# Substitutions in a nanobody against a Sphingomonas PRC-barrel protein

The target was a PRC-barrel domain-containing protein from Sphingomonas.

Target sequence: MSFRTVMLLAAAATLSPSLGQAQETTSPTPAAVPKKGFALKDRDGKKIGTVDMVSASGVVTFIRDMRIYRVPLATVSTNGRTSTTSLSWAEIRN

Starting nanobody, numbered sequentially rather than by an antibody scheme: QVQLVESGGGLVQAGGSLRLSCAASGYPFSLLSLGWYRQAPGKERELVAGIPASGDKTYYADSVKGRFTISRDNAKNTVYLQMNSLKPEDTAVYYCAAYKDSDGDKTYWGQGTQVTVSS

Backbone model:
Amino acid sequence: MSFRTVMLLAAAATLSPSLGQAQETTSPTPAAVPKKGFALKDRDGKKIGTVDMVSASGVVTFIRDMRIYRVPLATVSTNGRTSTTSLSWAEIRN
Amino acid sequence: QVQLVESGGGLVQAGGSLRLSCAASGYPFSLLSLGWYRQAPGKERELVAGIPASGDKTYYADSVKGRFTISRDNAKNTVYLQMNSLKPEDTAVYYCAAYKDSDGDKTYWGQGTQVTVSS
């Protein structure tokens, strides 16, 4: 247990070049997963249905118009209670 | 605004059949997408069968394909679920549901009808 190491000032030297960068780095966000009841949006930002389940084989199902549709889990990102697929509705319904 | 009233549930032996009915009112029936959900104790509510307003193909969950048939009678404002070859695993409260919009933003629910399948 170290006690008091009195301080020292380290005069950090000055610095460096100013590479004008915005420095609002964010911490990594914990990976969020889709859950039943989340809104699902397509890549154009339109809500296309409501998440039904995520299968063990890596498929997200969602309900739209009393039918179930599927997108690969790898295409889905989730923020809060909203999931978004990188596919468009046109691609999914065909 | 949309009102749904289910009937036809009950107790039945495994292998038996039931027909559920759901009368809809409060909105033009031909414009509704209609379906049946079920919820067993301790489980989440799941879509079992659906019939879209658009005229697209009906939907069936894999667990009921070949045994259950959804149909609608626009003259009677009624959607039906014919359940054949019932199994104890089909025991649940069955809910009629309707959507007015294709994306499912608002779901209207009936109060549910109990189906119990004894072995």

All structures and effects on binding were computed, not measured.

## 1. G50V

The starting nanobody served as the first template. Its G50, in CDR2, only grazed target M66. With valine there, it was predicted to bind much more weakly, and no reliable binding mode emerged. A branched side chain may have crowded the space beside the methionine.

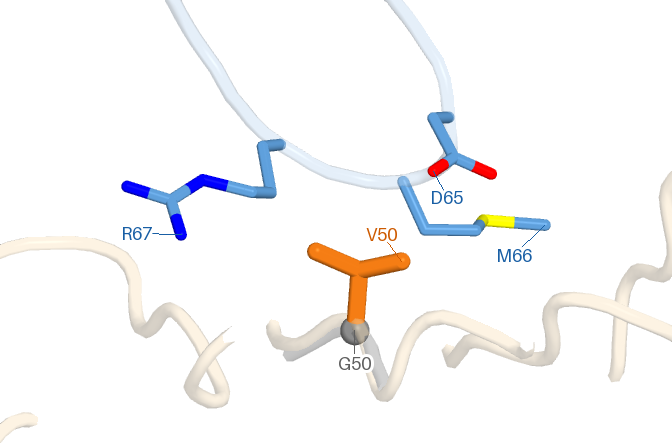
G50V overlaid on the template's pose, with the old residue in gray, the new in orange, and target D65, M66 and R67 in blue. Only one of the repeated predictions is pictured each time, with dashes for its possible hydrogen bonds; only those that persist from model to model count as bonds in the text.

## 2. Y59E

Glutamate replaced a CDR2 tyrosine that lay against target R67 and I68. The predicted effect was negative, and the mutant could not be placed with confidence. A charge complementary to arginine apparently did not make up for the ring's broad packing surface.

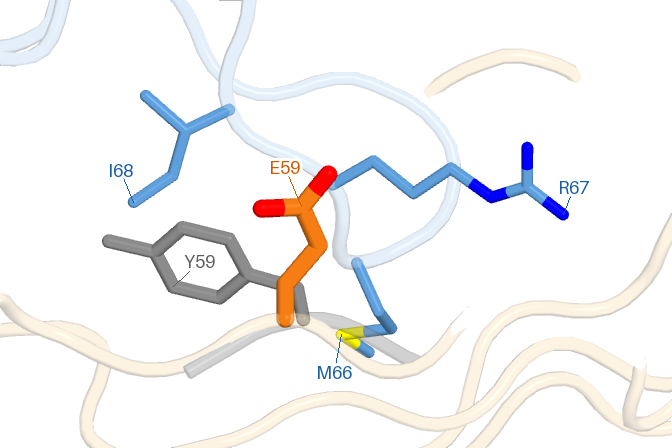
Y59E beside target M66, R67 and I68.

## 3. G35Y

G35 in CDR1, in marginal contact with target M66, became tyrosine. Predicted binding was far weaker. There was no trustworthy pose to inspect, but the ring plausibly took up room that the methionine needed.

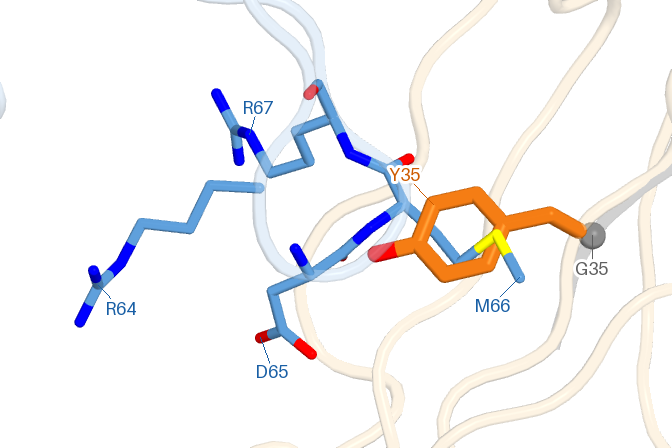
G35Y superimposed on the template's pose near target R64 through R67.

## 4. S54Y

This substitution put tyrosine in place of a CDR2 serine that brushed target D65. The mutant was predicted to bind more weakly. Its placement was uncertain, so excess bulk near the aspartate is only a possible explanation.

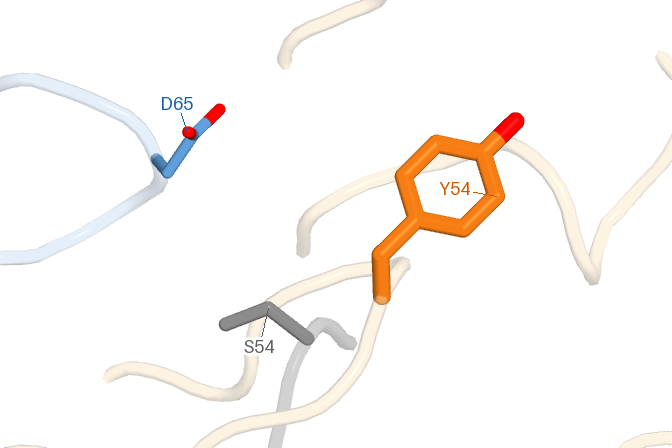
S54Y next to target D65.

## 5. D56E and Y59R

Two CDR2 residues changed together: D56, which just reached target R67, and Y59, which rested on target R67 and I68. The pair had a negative predicted effect and gave no dependable complex. The new arginine may have repelled target R67, though neither substitution was tested alone.

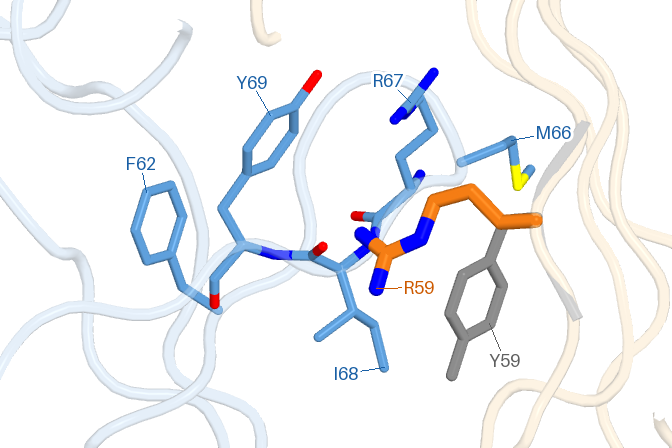
Y59R overlaid on the template's pose near target M66, R67, I68 and Y69.

## 6. S54G and A97G

Glycine replaced both S54 in CDR2, lightly touching target D65, and A97 in CDR3, lightly touching target M66. Modelled binding was much weaker, so the starting nanobody remained the template. No convincing pose was found. Added backbone flexibility could have been responsible, at either position or both.

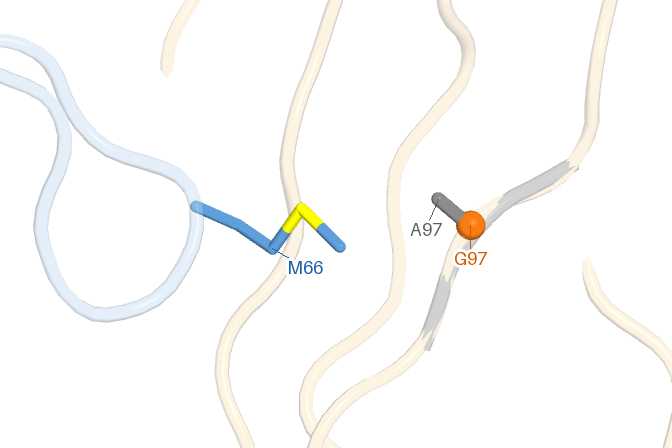
A97G superimposed on the template's pose beside target M66.

## 7. Y99Q and D105T

Both substitutions fell in CDR3, where Y99 leaned on target D65 and M66 and D105 skimmed target K47. This mutant was predicted to bind more tightly and became the template.

Q99 still packed against target M66 and also hydrogen-bonded to the backbone of target D65 and M66. T105 settled against target K47, I48, G49 and R64. Elsewhere, binder D56 gained a salt bridge to target R67, while binder K57 and Y59 lost contacts with it. Glutamine's amide can both donate and accept hydrogen bonds, which probably suited the target loop's backbone, but this pair alone could not divide the credit.

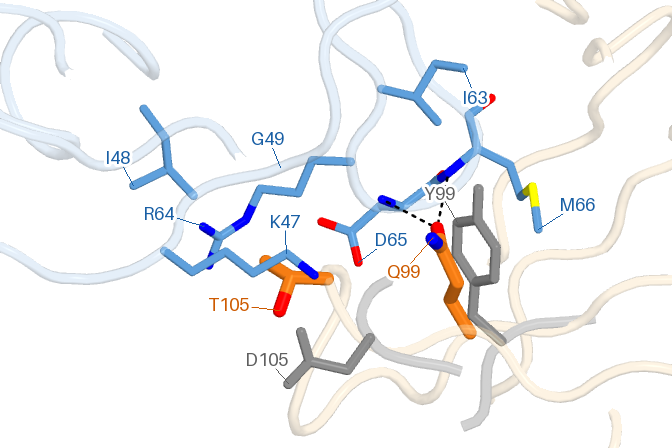
Y99Q and D105T with target K47 through G49 and I63 through M66.

## 8. G104P

Proline replaced G104 in CDR3, whose backbone was hydrogen-bonded to that of target D65. The predicted effect was positive, and the substitution was carried forward.

P104 gave up that bond but nestled against target K47, I48 and R64, and its backbone hydrogen-bonded to target T50. The ring likely supplied nonpolar surface that glycine lacked, suiting the isoleucine and the hydrocarbon stems of lysine and arginine.

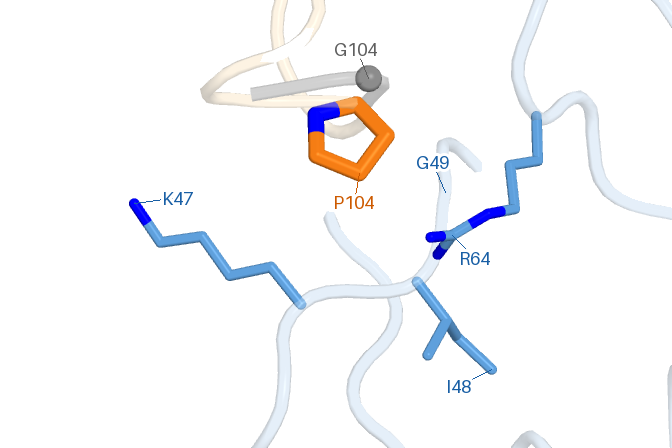
G104P near target K47, I48, G49 and R64, with the previous binder laid onto the new pose.

## 9. T105D

Binder T105 now contacted target A39, K47 and G49, with a backbone hydrogen bond to target T50. Restoring aspartate gave weaker predicted binding.

D105 formed a salt bridge with target K47, but binder D103 lost its own bridge to that lysine, and binder P104 lost its bond to target T50. The two carboxylates may have competed for one partner.

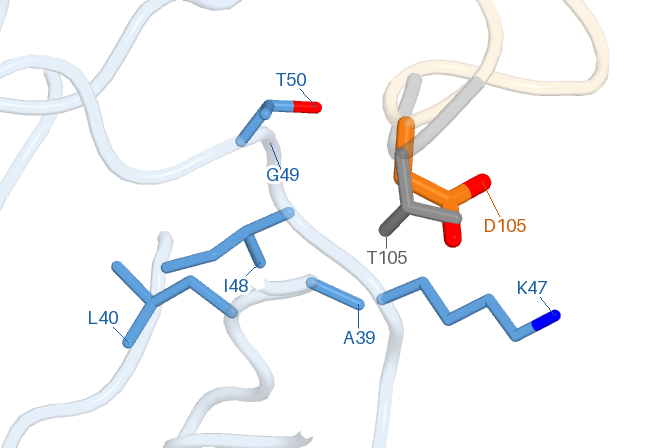
T105D among target A39, K47, G49 and T50.

## 10. P104N and T105Y

This mutant changed the CDR3 proline lying against target K47, I48 and R64, along with the threonine touching target A39, K47 and G49. It was predicted to bind more weakly.

N104 retained only the contact with target R64. Y105 kept threonine's packing partners and hydrogen-bonded to the backbone of target L40, but both positions lost their bonds to target T50, and binder D103 lost its salt bridge. Either substitution could have unsettled the loop.

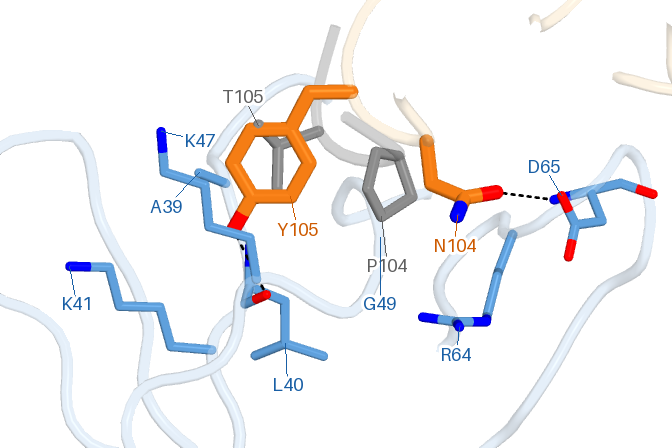
P104N and T105Y near target A39, L40, K47 and R64.

## 11. G50V and Q99M

Valine again replaced binder G50, at the edge of target M66, while methionine replaced binder Q99, which touched that residue and hydrogen-bonded to the backbone of target D65. The predicted effect was negative.

Both new side chains pressed against target M66, but the nanobody shifted and its framework Y37 and E44 lost packing with target I63 and K36, respectively. Crowding by valine, loss of the amide, or both could account for this.

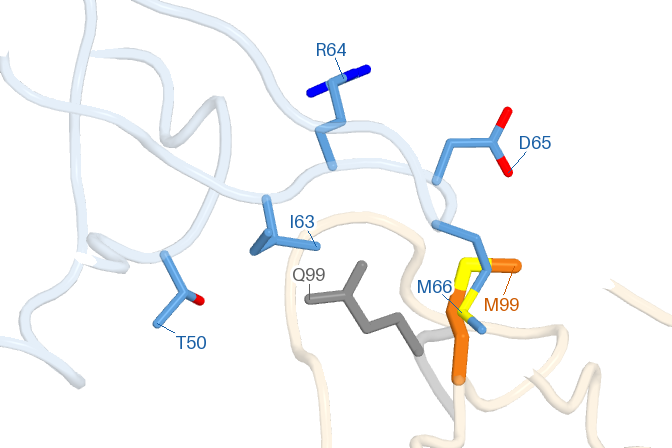
Q99M with target T50 and I63 through M66.

## 12. D103P

D103 in CDR3, salt-bridged to target K47, became proline. The mutant was predicted to bind much more weakly.

P103 scarcely reached target R64, and neighboring binder residues suffered too: P104 lost its bond to target T50, and T105 came away from target A39 and K47. Proline probably distorted the loop as well as removing a useful charge.

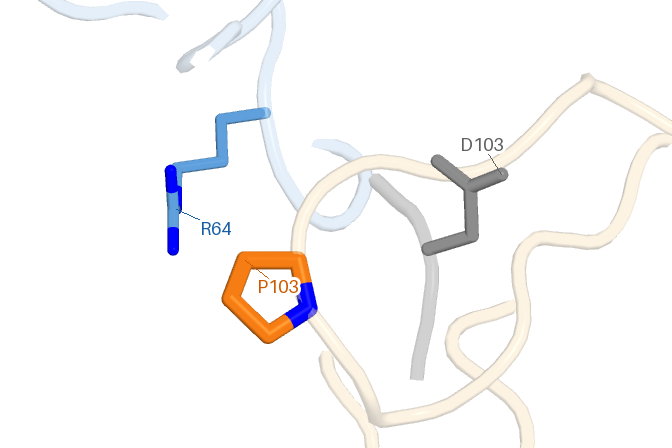
D103P near target R64, with the template laid onto the new pose.

## 13. Q99W

Tryptophan took the place of the CDR3 glutamine that met target M66 and the backbone of target D65. The predicted effect was strongly negative, with no credible pose. The indole was presumably too large and could not reproduce the amide's hydrogen bonding.

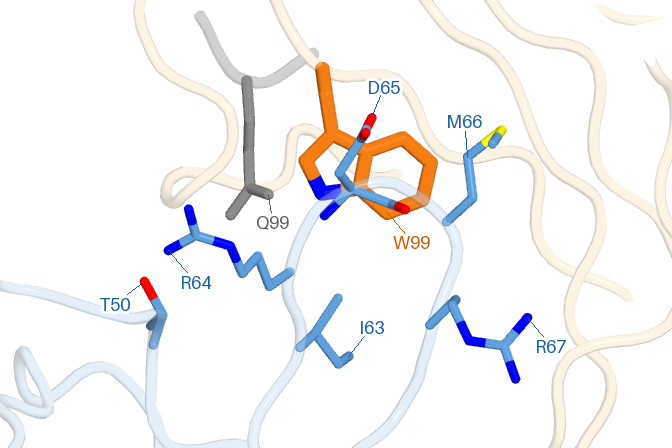
Q99W beside target T50 and I63 through R67.

## 14. Q99Y

The same glutamine, facing target D65 and M66, reverted to the original tyrosine. Modelled binding weakened.

Y99 covered target I63, D65 and M66 without glutamine's hydrogen bond, while framework Y37 and L47 lost their packing against target M66. The ring seemed to disturb the methionine's seating. Together with mutant 9, this suggested that both substitutions in mutant 7 had helped.

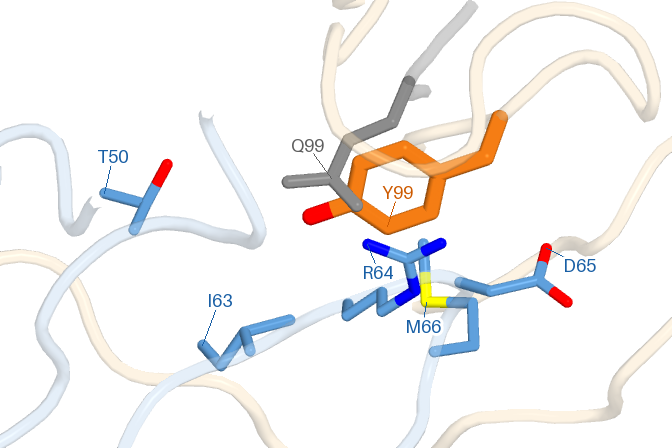
Q99Y with target I63, D65 and M66.

## 15. L34M

L34 in CDR1 had only glancing contact with target M66. Methionine left predicted binding essentially unchanged and was not kept. It made equally little contact, suggesting that this side chain contributed little to the interface.

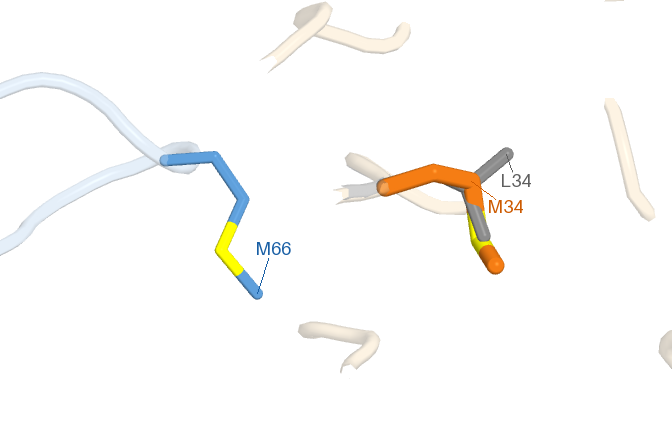
L34M near target M66.

## 16. S33A

Alanine replaced S33 in CDR1, which sat against target D65 but no longer hydrogen-bonded to it as in the starting nanobody. Tighter predicted binding made this mutant the template.

A33 touched both target D65 and M66. CDR2 also engaged that aspartate, through packing by P52 and hydrogen bonds from S54 and the A53 backbone. Removing the hydroxyl may have let the target loop sit more snugly.

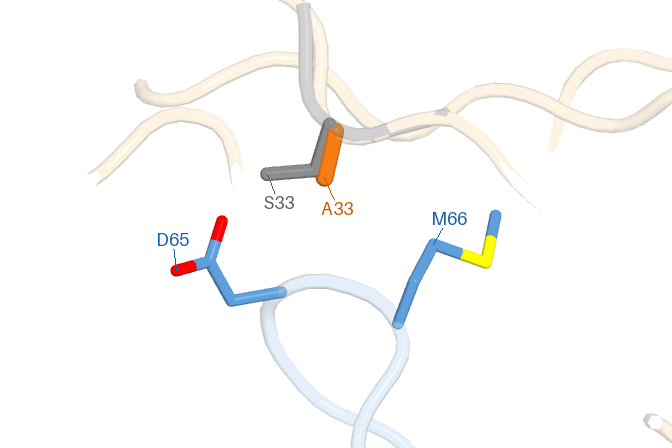
S33A beside target D65 and M66.

## 17. P104S

Binder P104, now spanning target K47, I48, G49 and R64 and bonded to target T50, became serine. The predicted effect was large and negative.

S104 traded those contacts for a backbone-to-backbone hydrogen bond with target D65, as glycine had made, and the new CDR2 contacts with that aspartate disappeared. A small polar side chain was probably a poor replacement for the nonpolar ring.

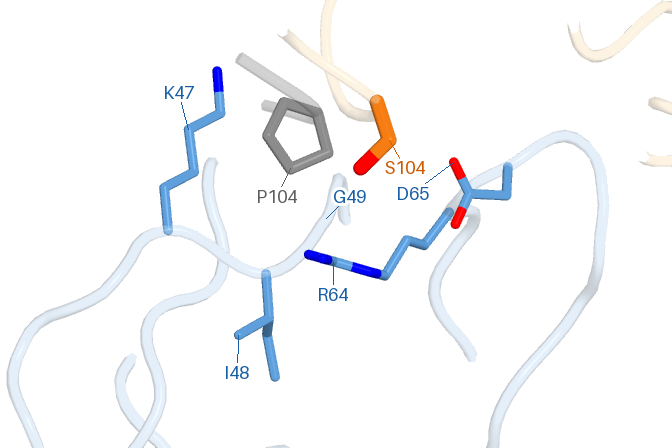
P104S with target K47, I48, G49, R64 and D65.

## 18. T105Y

Tyrosine, this time alone, replaced the CDR3 threonine that touched target A39 and K47 and bonded through its backbone to target T50. Predicted binding fell sharply.

Y105 again hydrogen-bonded to the backbone of target L40 and lost the bond to target T50. Binder P52 and A53 also lost their hold on target D65. Accommodating the larger ring may have compromised the fit of CDR2.

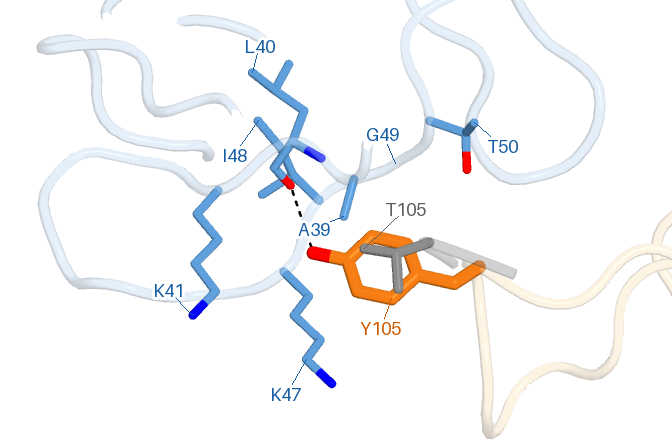
T105Y among target A39, L40, K47, G49 and T50.

## 19. P104L

Leucine replaced the CDR3 proline resting on target K47, I48, G49 and R64. The predicted effect was roughly neutral, and the template kept proline.

L104 lay against target D65 and shared a backbone hydrogen bond with it. Binder T105 picked up target I48 and G49, while binder D103 lost its salt bridge. These contacts do not readily explain the tie, but since leucine was tolerated and serine was not, nonpolar character may have mattered more than rigidity.

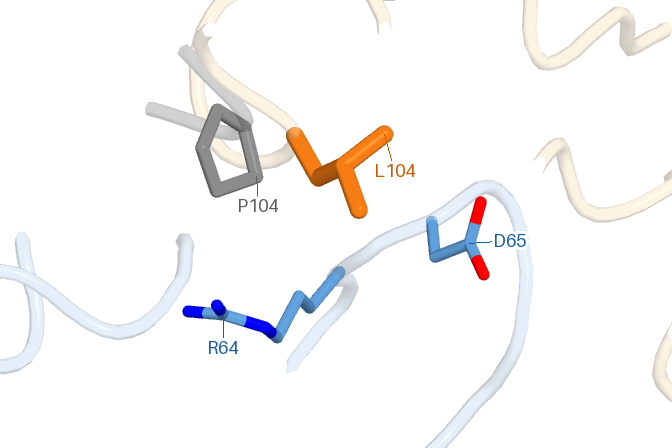
P104L near target R64 and D65, with the template laid onto the new pose.

## The final design and what the predictions favor

The best design was mutant 16, carrying S33A, Y99Q, G104P and D105T. It had a confidently modelled interface and was predicted to bind much more tightly than the starting nanobody.

Final sequence: QVQLVESGGGLVQAGGSLRLSCAASGYPFSLLALGWYRQAPGKERELVAGIPASGDKTYYADSVKGRFTISRDNAKNTVYLQMNSLKPEDTAVYYCAAQKDSDPTKTYWGQGTQVTVSS

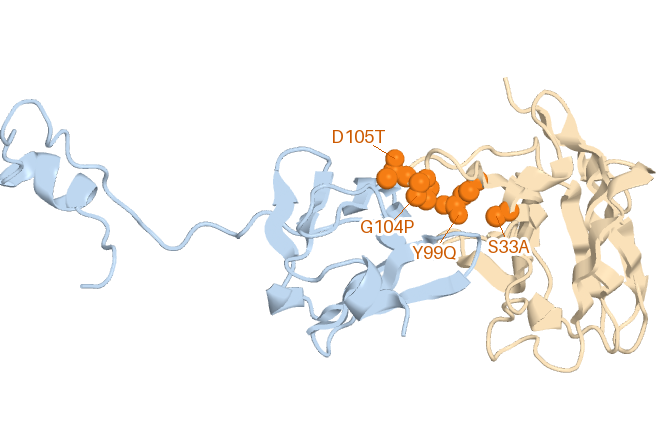
The final complex, with the target in pale blue, the binder in pale orange and the substituted side chains as orange spheres.

The predictions favor a binder that fits closely around target D65 and M66. Binder A33, Y37, L47 and Q99 surrounded the methionine, with Q99 hydrogen-bonding to the nearby target backbone, while P52, A53 and S54 held the aspartate. That argues for a small nonpolar residue at binder position 33 and an amide at 99.

Along target K47 through T50, the preferred CDR3 had an aspartate at 103, a nonpolar proline or leucine at 104, and a compact, neutral threonine at 105. Tyrosine was favored at binder position 59, against target R67 and I68, and binder E44 and D56 formed salt bridges to target K36 and R67, respectively.

The predictions disfavor added bulk at binder positions 35, 50 and 54, aromatic rings at 99 and 105, charge at 59, proline at 103, glycine or serine at 104, and another aspartate at 105. A new local contact often failed to pay off when existing ones were lost elsewhere.